# Editing an antibody Fv against a bacterial DUF296 domain-containing protein

Target sequence: MKFQFTPEKIREIEKVLETKFTKKGNVYRAVMDNESENRRLSLEIYPDIKIGEKTGNLISIFTTGAHIQLHFCAGFVASDFLGEVTFFGQHAGRLSGIVVEKQAACSVFTNVDTGLLSGDFEKLAPEVMLSGIALSLTEPLLDKNDSQ

Starting Fv, heavy and light variable domains: VH: EVQLQQSGPELVQPGASVKISCKTSGYTFTDYNIHWVKQSHGKSLEWIGGINPEDGEASYKQSFKDKATLTVDKSSSTAYMELNSLTSEDSAVYYCATEDGEYWGQGTLVTVSA VL: DILLTQSPAILSVSPGERVSFSCRASQSVRVLLHWFQQRINGSPRLLIEYVDTLISGIPSRFSGSGSGTDFTLTINSVESEDIADYYCQQDRDYPYTFGSGTKLEIK

Here is the predicted structure of the unmutated complex.
Amino acid sequence: MKFQFTPEKIREIEKVLETKFTKKGNVYRAVMDNESENRRLSLEIYPDIKIGEKTGNLISIFTTGAHIQLHFCAGFVASDFLGEVTFFGQHAGRLSGIVVEKQAACSVFTNVDTGLLSGDFEKLAPEVMLSGIALSLTEPLLDKNDSQ
Amino acid sequence: EVQLQQSGPELVQPGASVKISCKTSGYTFTDYNIHWVKQSHGKSLEWIGGINPEDGEASYKQSFKDKATLTVDKSSSTAYMELNSLTSEDSAVYYCATEDGEYWGQGTLVTVSA
Amino acid sequence: DILLTQSPAILSVSPGERVSFSCRASQSVRVLLHWFQQRINGSPRLLIEYVDTLISGIPSRFSGSGSGTDFTLTINSVESEDIADYYCQQDRDYPYTFGSGTKLEIK
Repeated sequence: MKFQFTPEKIREIEKVLETKFTKKGNVYRAVMDNESENRRLSLEIYPDIKIGEKTGNLISIFTTGAHIQLHFCAGFVASDFLGEVTFFGQHAGRLSGIVVEKQAACSVFTNVDTGLLSGDFEKLAPEVMLSGIALSLTEPLLDKNDSQ
Repeated sequence: EVQLQQSGPELVQPGASVKISCKTSGYTFTDYNIHWVKQSHGKSLEWIGGINPEDGEASYKQSFKDKATLTVDKSSSTAYMELNSLTSEDSAVYYCATEDGEYWGQGTLVTVSA
Repeated sequence: DILLTQSPAILSVSPGERVSFSCRASQSVRVLLHWFQQRINGSPRLLIEYVDTLISGIPSRFSGSGSGTDFTLTINSVESEDIADYYCQQDRDYPYTFGSGTKLEIK
């Protein structure tokens, strides 16, 4: 039942994000960029480390002006179609995560009530799950037929 | 302080084998992958391969797959590279280094006599 | 294999001059490009990782720039201890590769 970052899973992430992880201590580190947008992102994966009184997976991201962490990462969804990897965790029926894009961008989502989203998201294909989450979060804005 | 201490120079006959050691200290041996690099006299650096000391899994540049064998000994915190079937083209200085390139051994000169 | 081409092969300058070393990759290595110094009879020494991040203990006169396929190492004011060969290296793809090197000489 426990999710673990295996070498095979690390290779899956490398393929989708078009990057390479370097092992440094107990950390996998990748540095990505987007030349046209002048962006750089460092992605660090800490498998099964001590976080407070418990152990778990930590995802740490450094960008210009931000340091973002996901504590107790419970898994990831890799989408070759979207060029994205979504690291997620769940607490008290709420889903939170970080989306990392091969273009060296990231975004966070938090406090998504899994009861408001239909289906069993952990069992869906990455493209379907990401589309479902995005539509659920943006649907009211799109229904107004906004143009500006 | 981190140190990678390599074994001393080797003068060998063609067709022989040599095993170069790289003893590490100042850090936890399994924390870094170890890479090996060849430098022929007056030439650039050439990556041979790397090894993960946690599980002993090695990867090689294709041209070195049948030439080099990488191993580790966790109990002595030592990495090894064995070169077989030596020819004059194998005469070079060989380095071990941590994967991130921050720490290097002093180099081991291998000379294959003509 | 990703080829790294360094130019020029030899730079000859006076102390205090600004110098630049060029490294060109045969295909994009994004920012996975690093610079090494090698003094005569010495081991390679990492100067800069990820194009522009100076390694601890390396003098601030060293800097790096570029991305993708074109990269530059710069020494703002050359000192006599900078006499060495300089190599770029990529770790984007296996096999990892090094550039052909540029020798820095002081007049």

The site on the DUF296 protein comprised strand residues T22, K23, K24, R29, V31, D33 and R40, loop residues E18, T19, K20, G25 and N26, and helical P7 and E35. Initially, the heavy chain met the stretch from T22 to G25, while the light chain covered target R29, V31, D33, E35 and R40. Each chain is numbered sequentially, not by an antibody scheme.

All structures and binding effects described here were computed, not measured. Each round was compared with the baseline, the best design up to that point.

## Round 1: heavy D to N at position 31

The predicted consequence of this CDR-H1 edit was preserved binding, and the baseline stood. N31 still rested against target G25 but lacked the backbone hydrogen bond that D31 had made to it, suggesting that neither bond nor charge was essential.

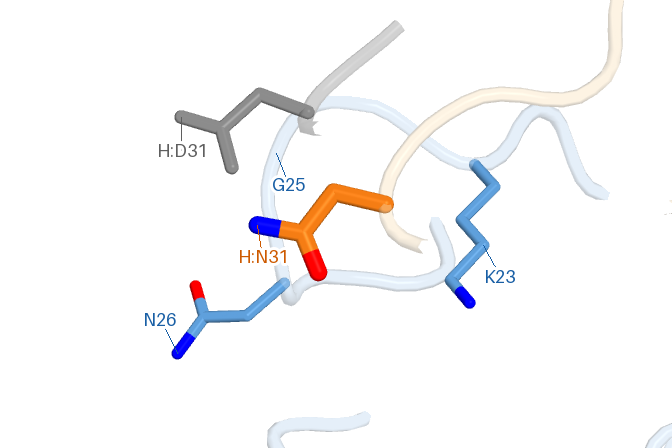
Heavy D to N at position 31 near target K23, G25 and N26, with the old side chain gray, the new one orange and target residues blue. Here and below, any dashes link polar atoms that lie close in one sampled model; the description keeps to bonds found in a majority of the models.

## Round 2: heavy D to S at position 31

In silico, this variant's affinity was on par with the baseline, which was kept. Serine retained the G25 contacts and hydrogen-bonded to target N26, and heavy E99 bonded to the target K23 backbone. Meanwhile, light R30 lost its hydrogen bond to the target K102 backbone, and light V31 left target V31. Gains and losses may have cancelled.

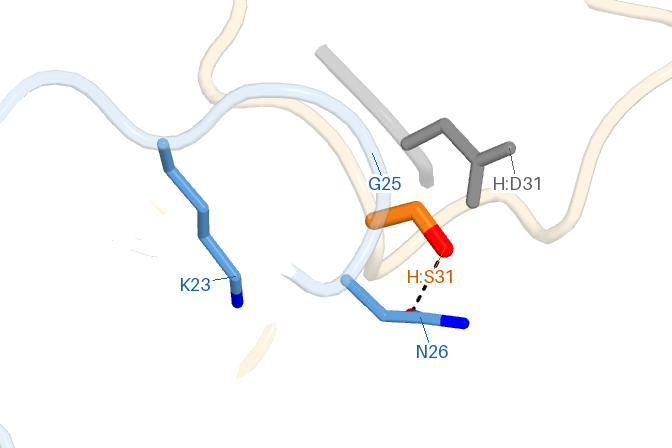
Heavy D to S at position 31, with target K23, G25 and N26.

## Round 3: light Y to G at position 50

What followed from this CDR-L2 edit was a large predicted impairment, and it was rejected. Y50 had lain against target V31 while its backbone hydrogen-bonded to target R40. The glycine variant could not be placed reliably, so the ring may have anchored the interface.

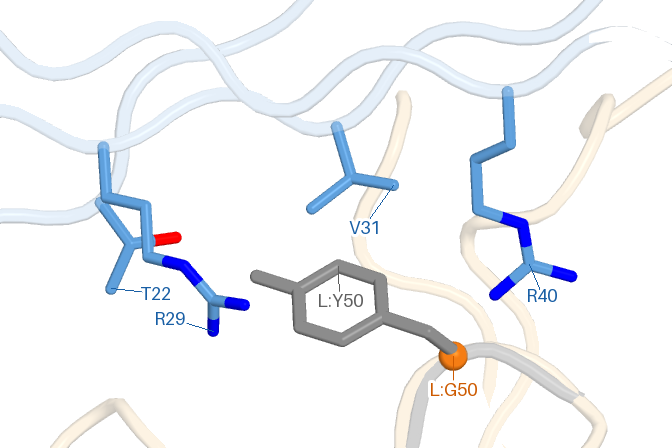
Light Y to G at position 50, laid onto the earlier pose, with target T22, R29, V31 and R40.

## Round 4: light R to S at position 30 and Y to H at position 50

The binder bearing these edits fell far below the baseline in predicted binding and was discarded. Its placement was uncertain. Histidine may have been too small and polar to cover target V31, but R30, the CDR-L1 partner of target K102, was removed too, so the effects could not be separated.

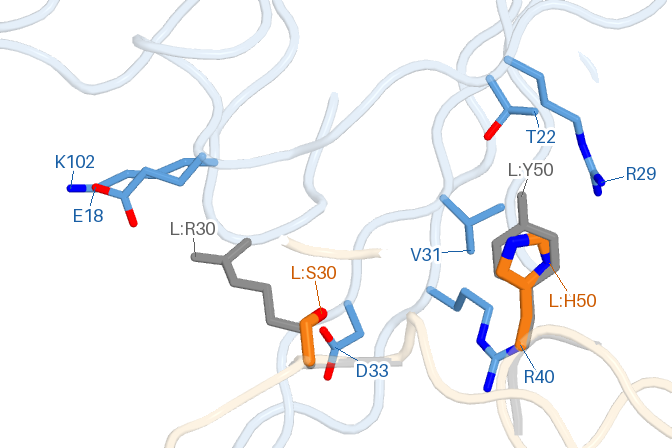
Light R to S at position 30 and Y to H at position 50, laid onto the earlier pose, with target E18, T22, R29, V31, D33, R40 and K102.

## Round 5: light Y to E at position 50

Under this edit, predicted binding was far worse, and tyrosine stayed. Again no dependable pose emerged, although target R29 and R40 offered positive charge nearby. All three replacements were consistent with a need for a broad, largely nonpolar surface against target V31.

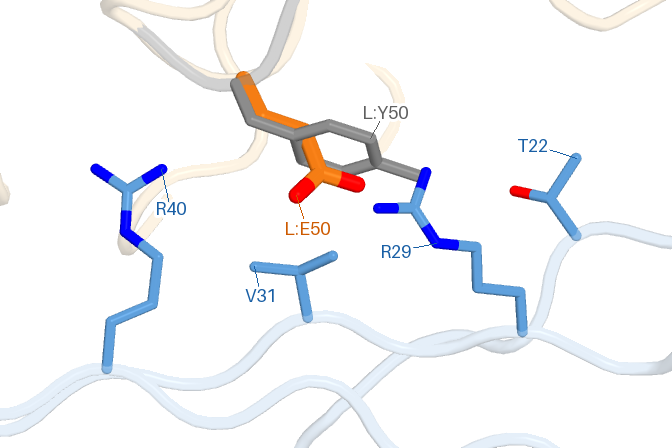
Light Y to E at position 50, laid onto the earlier pose, with target T22, R29, V31 and R40.

## Round 6: heavy A to T at position 58

The modelled binder bound about as well with this CDR-H2 edit, which was not kept. Neither residue touched the target consistently, so the added hydroxyl apparently had no partner there.

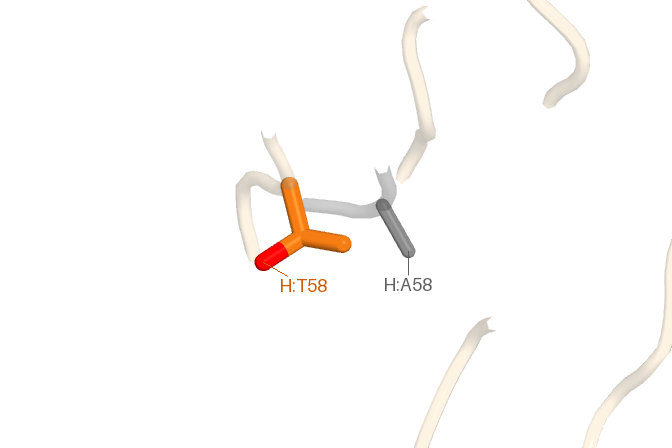
Heavy A to T at position 58, with no target residue close enough to draw.

## Round 7: light D to S at position 93

This CDR-L3 edit strengthened predicted binding and entered the baseline. Neither residue made steady target contact, and light R30 lost its bond to target K102, so the contacts did not explain the gain. An indirect effect on loop shape or charge was possible.

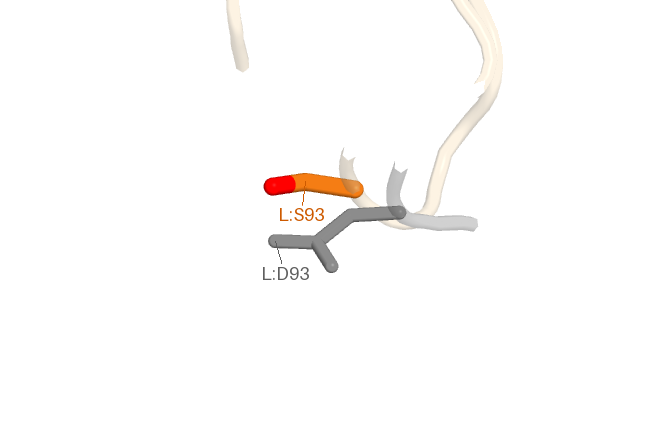
Light D to S at position 93, with no target residue close enough to draw.

## Round 8: heavy E to D at position 102 and light T to E at position 53

Computed affinity improved over the baseline, and both edits were carried forward. In CDR-H3, the shorter D102 kept the salt bridge to target K24. In CDR-L2, T53 had only grazed target R40, whereas E53 formed salt bridges with R29 and R40. A carboxylate suited these arginines, although neither edit was tested alone.

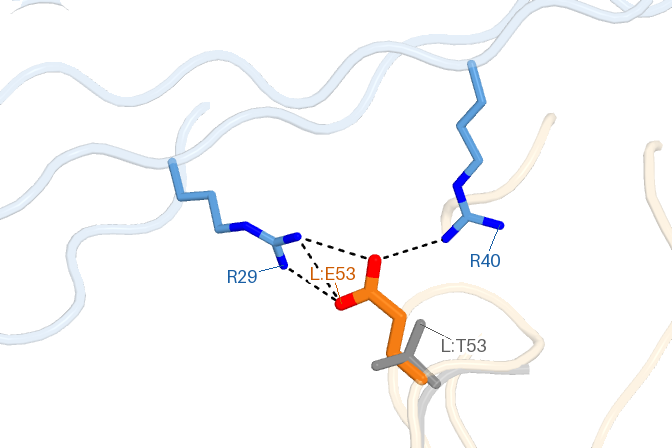
Light T to E at position 53, with target R29 and R40.

## Round 9: heavy E to Y at position 57

The result of this CDR-H2 edit was impaired predicted binding, and it was dropped. Tyrosine settled against target R11, which glutamate had only brushed. Heavy D55 gained a salt bridge to R11, and heavy E99 a hydrogen bond to the target K23 backbone. These added contacts left the decline unexplained.

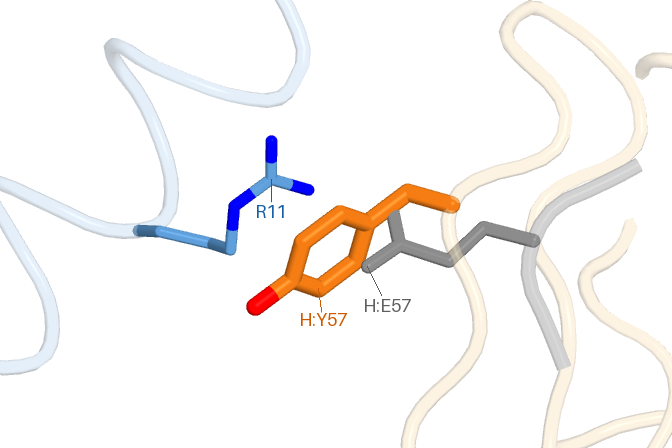
Heavy E to Y at position 57, with target R11.

## Round 10: light Y to F at position 94

This CDR-L3 variant was predicted to perform like the baseline and was not adopted. A faint contact with target K20 disappeared, while light V31 regained target V31. The tyrosine hydroxyl seemed dispensable.

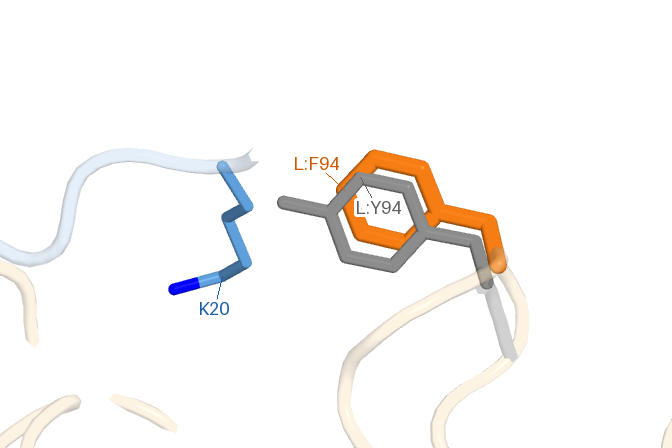
Light Y to F at position 94, with target K20.

## Round 11: heavy D to N at position 100 and light D to E at position 91

Under these edits, modelled binding was worse, and neither was retained. In CDR-H3, D100 had pressed against target K24 in a salt bridge, but neutral N100 only skimmed T22 and K24. In CDR-L3, E91 kept a marginal contact with T22 and lost that with K20. Heavy D55 gained a salt bridge to target R11. The lost pairing with K24 was a plausible cause, though not isolated.

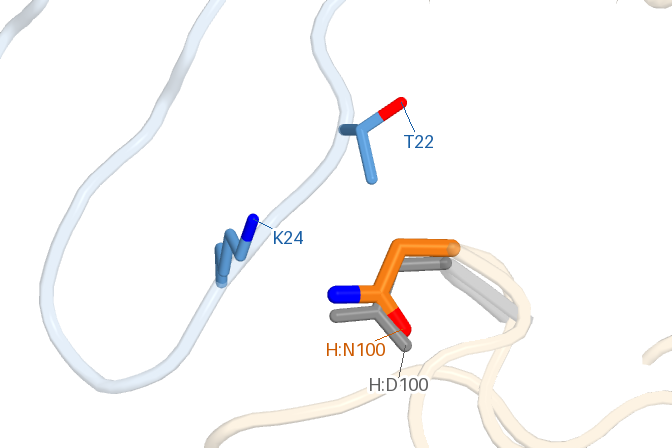
Heavy D to N at position 100, with target T22 and K24.

## Round 12: light E to K at position 49 and S to T at position 93

These edits made the binder a weaker predicted partner, and both were rejected. Framework E49 had formed salt bridges with target K24 and R29, whereas lysine merely grazed T22. Heavy D100 also lost its bridge to K24, although light Y50 gained contact with R29. Position 93 remained clear of the target. Charge repulsion was the likelier explanation, but the edits were not separated.

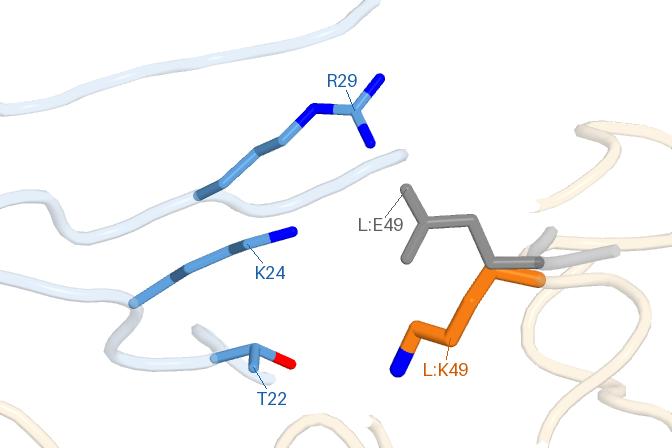
Light E to K at position 49, with target T22, K24 and R29.

## Round 13: light L to N at position 32

The computed consequence of this CDR-L1 edit was stronger binding, and it joined the baseline. Both side chains only brushed target V31, but neighbouring light V31 now rested against it. That contact had also appeared in round 10 without benefit, so it did not fully explain the gain.

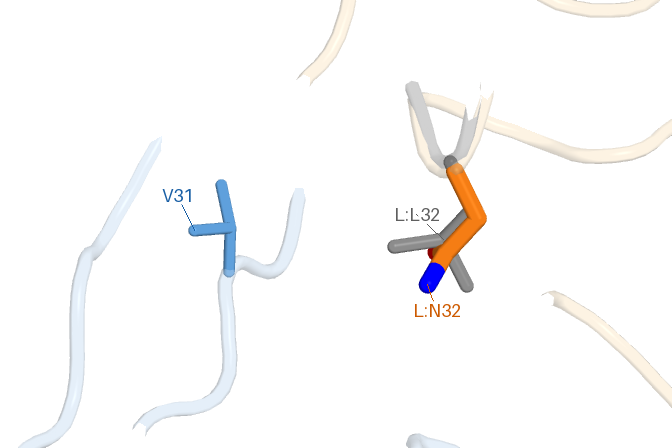
Light L to N at position 32, with target V31.

## Round 14: heavy E to I at position 54

In silico, affinity roughly matched the baseline, and this CDR-H2 edit was left out. Glutamate had no steady partner, and isoleucine only just reached target K23, probably burying too little surface to matter.

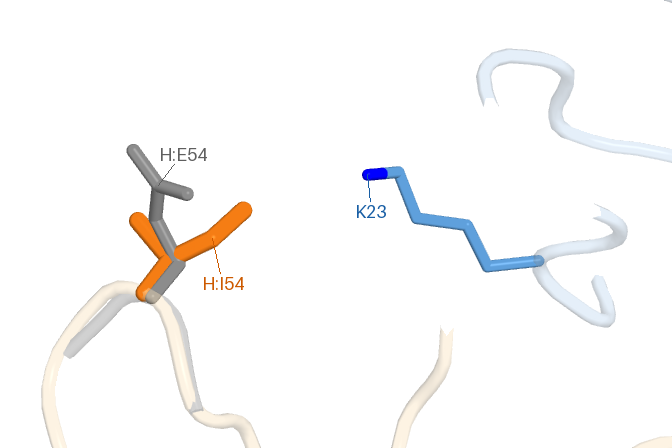
Heavy E to I at position 54, with target K23.

## Round 15: heavy D to E at position 100

What followed was a large predicted impairment, so aspartate stayed. Glutamate kept the salt bridge to target K24 but exchanged close packing there for packing and a hydrogen bond with T22. Together with round 11, this suggested that both length and charge mattered, although the contacts hardly accounted for so large a loss.

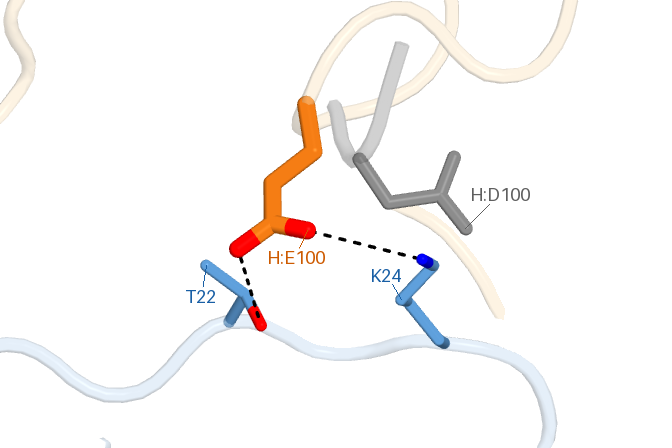
Heavy D to E at position 100, with target T22 and K24.

## Round 16: light V to F at position 31

This CDR-L1 variant greatly underperformed the baseline in prediction and was discarded. Valine had fitted against target V31 and D33, whereas phenylalanine lay against D33 and R40. Hydrogen bonds from light S67 to target E35 and from light R92 to the target E18 backbone vanished, suggesting that the bulky ring displaced the light chain.

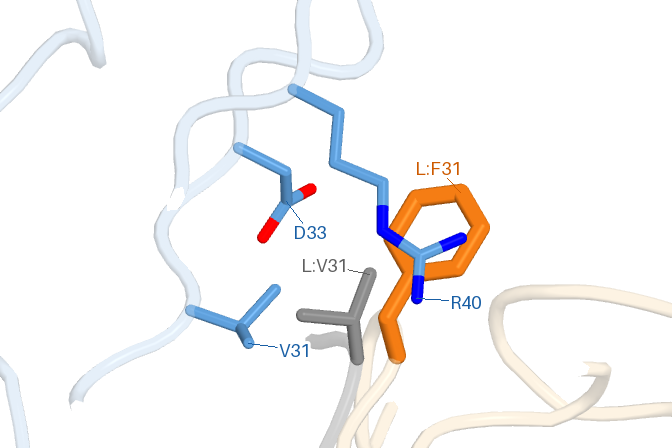
Light V to F at position 31, with target V31, D33 and R40.

## The final design and the target's preferences

The best design came from round 13 and was predicted, with a confidently modelled interface, to bind far better than the start. It carried heavy E to D at position 102, and light L to N at position 32, T to E at position 53 and D to S at position 93.

Final sequence: VH: EVQLQQSGPELVQPGASVKISCKTSGYTFTDYNIHWVKQSHGKSLEWIGGINPEDGEASYKQSFKDKATLTVDKSSSTAYMELNSLTSEDSAVYYCATEDGDYWGQGTLVTVSA VL: DILLTQSPAILSVSPGERVSFSCRASQSVRVNLHWFQQRINGSPRLLIEYVDELISGIPSRFSGSGSGTDFTLTINSVESEDIADYYCQQDRSYPYTFGSGTKLEIK

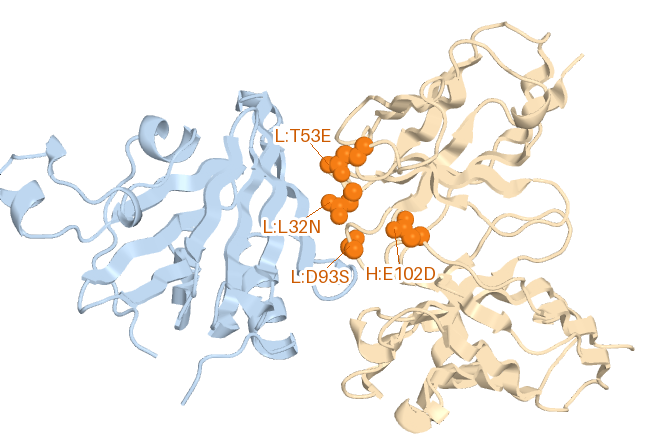
The whole final complex, with the target pale blue, the binder pale orange and side chains differing from the start as orange spheres.

The predictions favored acidic side chains facing the target's basic strand residues: heavy D100 and D102 at K24, light E49 at K24 and R29, light E53 at R29 and R40, and light D52 at R40. Against target V31, they favored tyrosine at light 50 and a compact valine at light 31. Small polar residues were preferred at light 32 and 93, for less clear reasons, while heavy 31, 54 and 58 and light 94 tolerated the edits tried.

The predictions argued against replacing light Y50, adding bulk at light 31, lengthening heavy D100 or placing tyrosine at heavy 57. On the weaker evidence of paired edits, they also disfavored neutralizing heavy D100 or reversing the charge at light 49.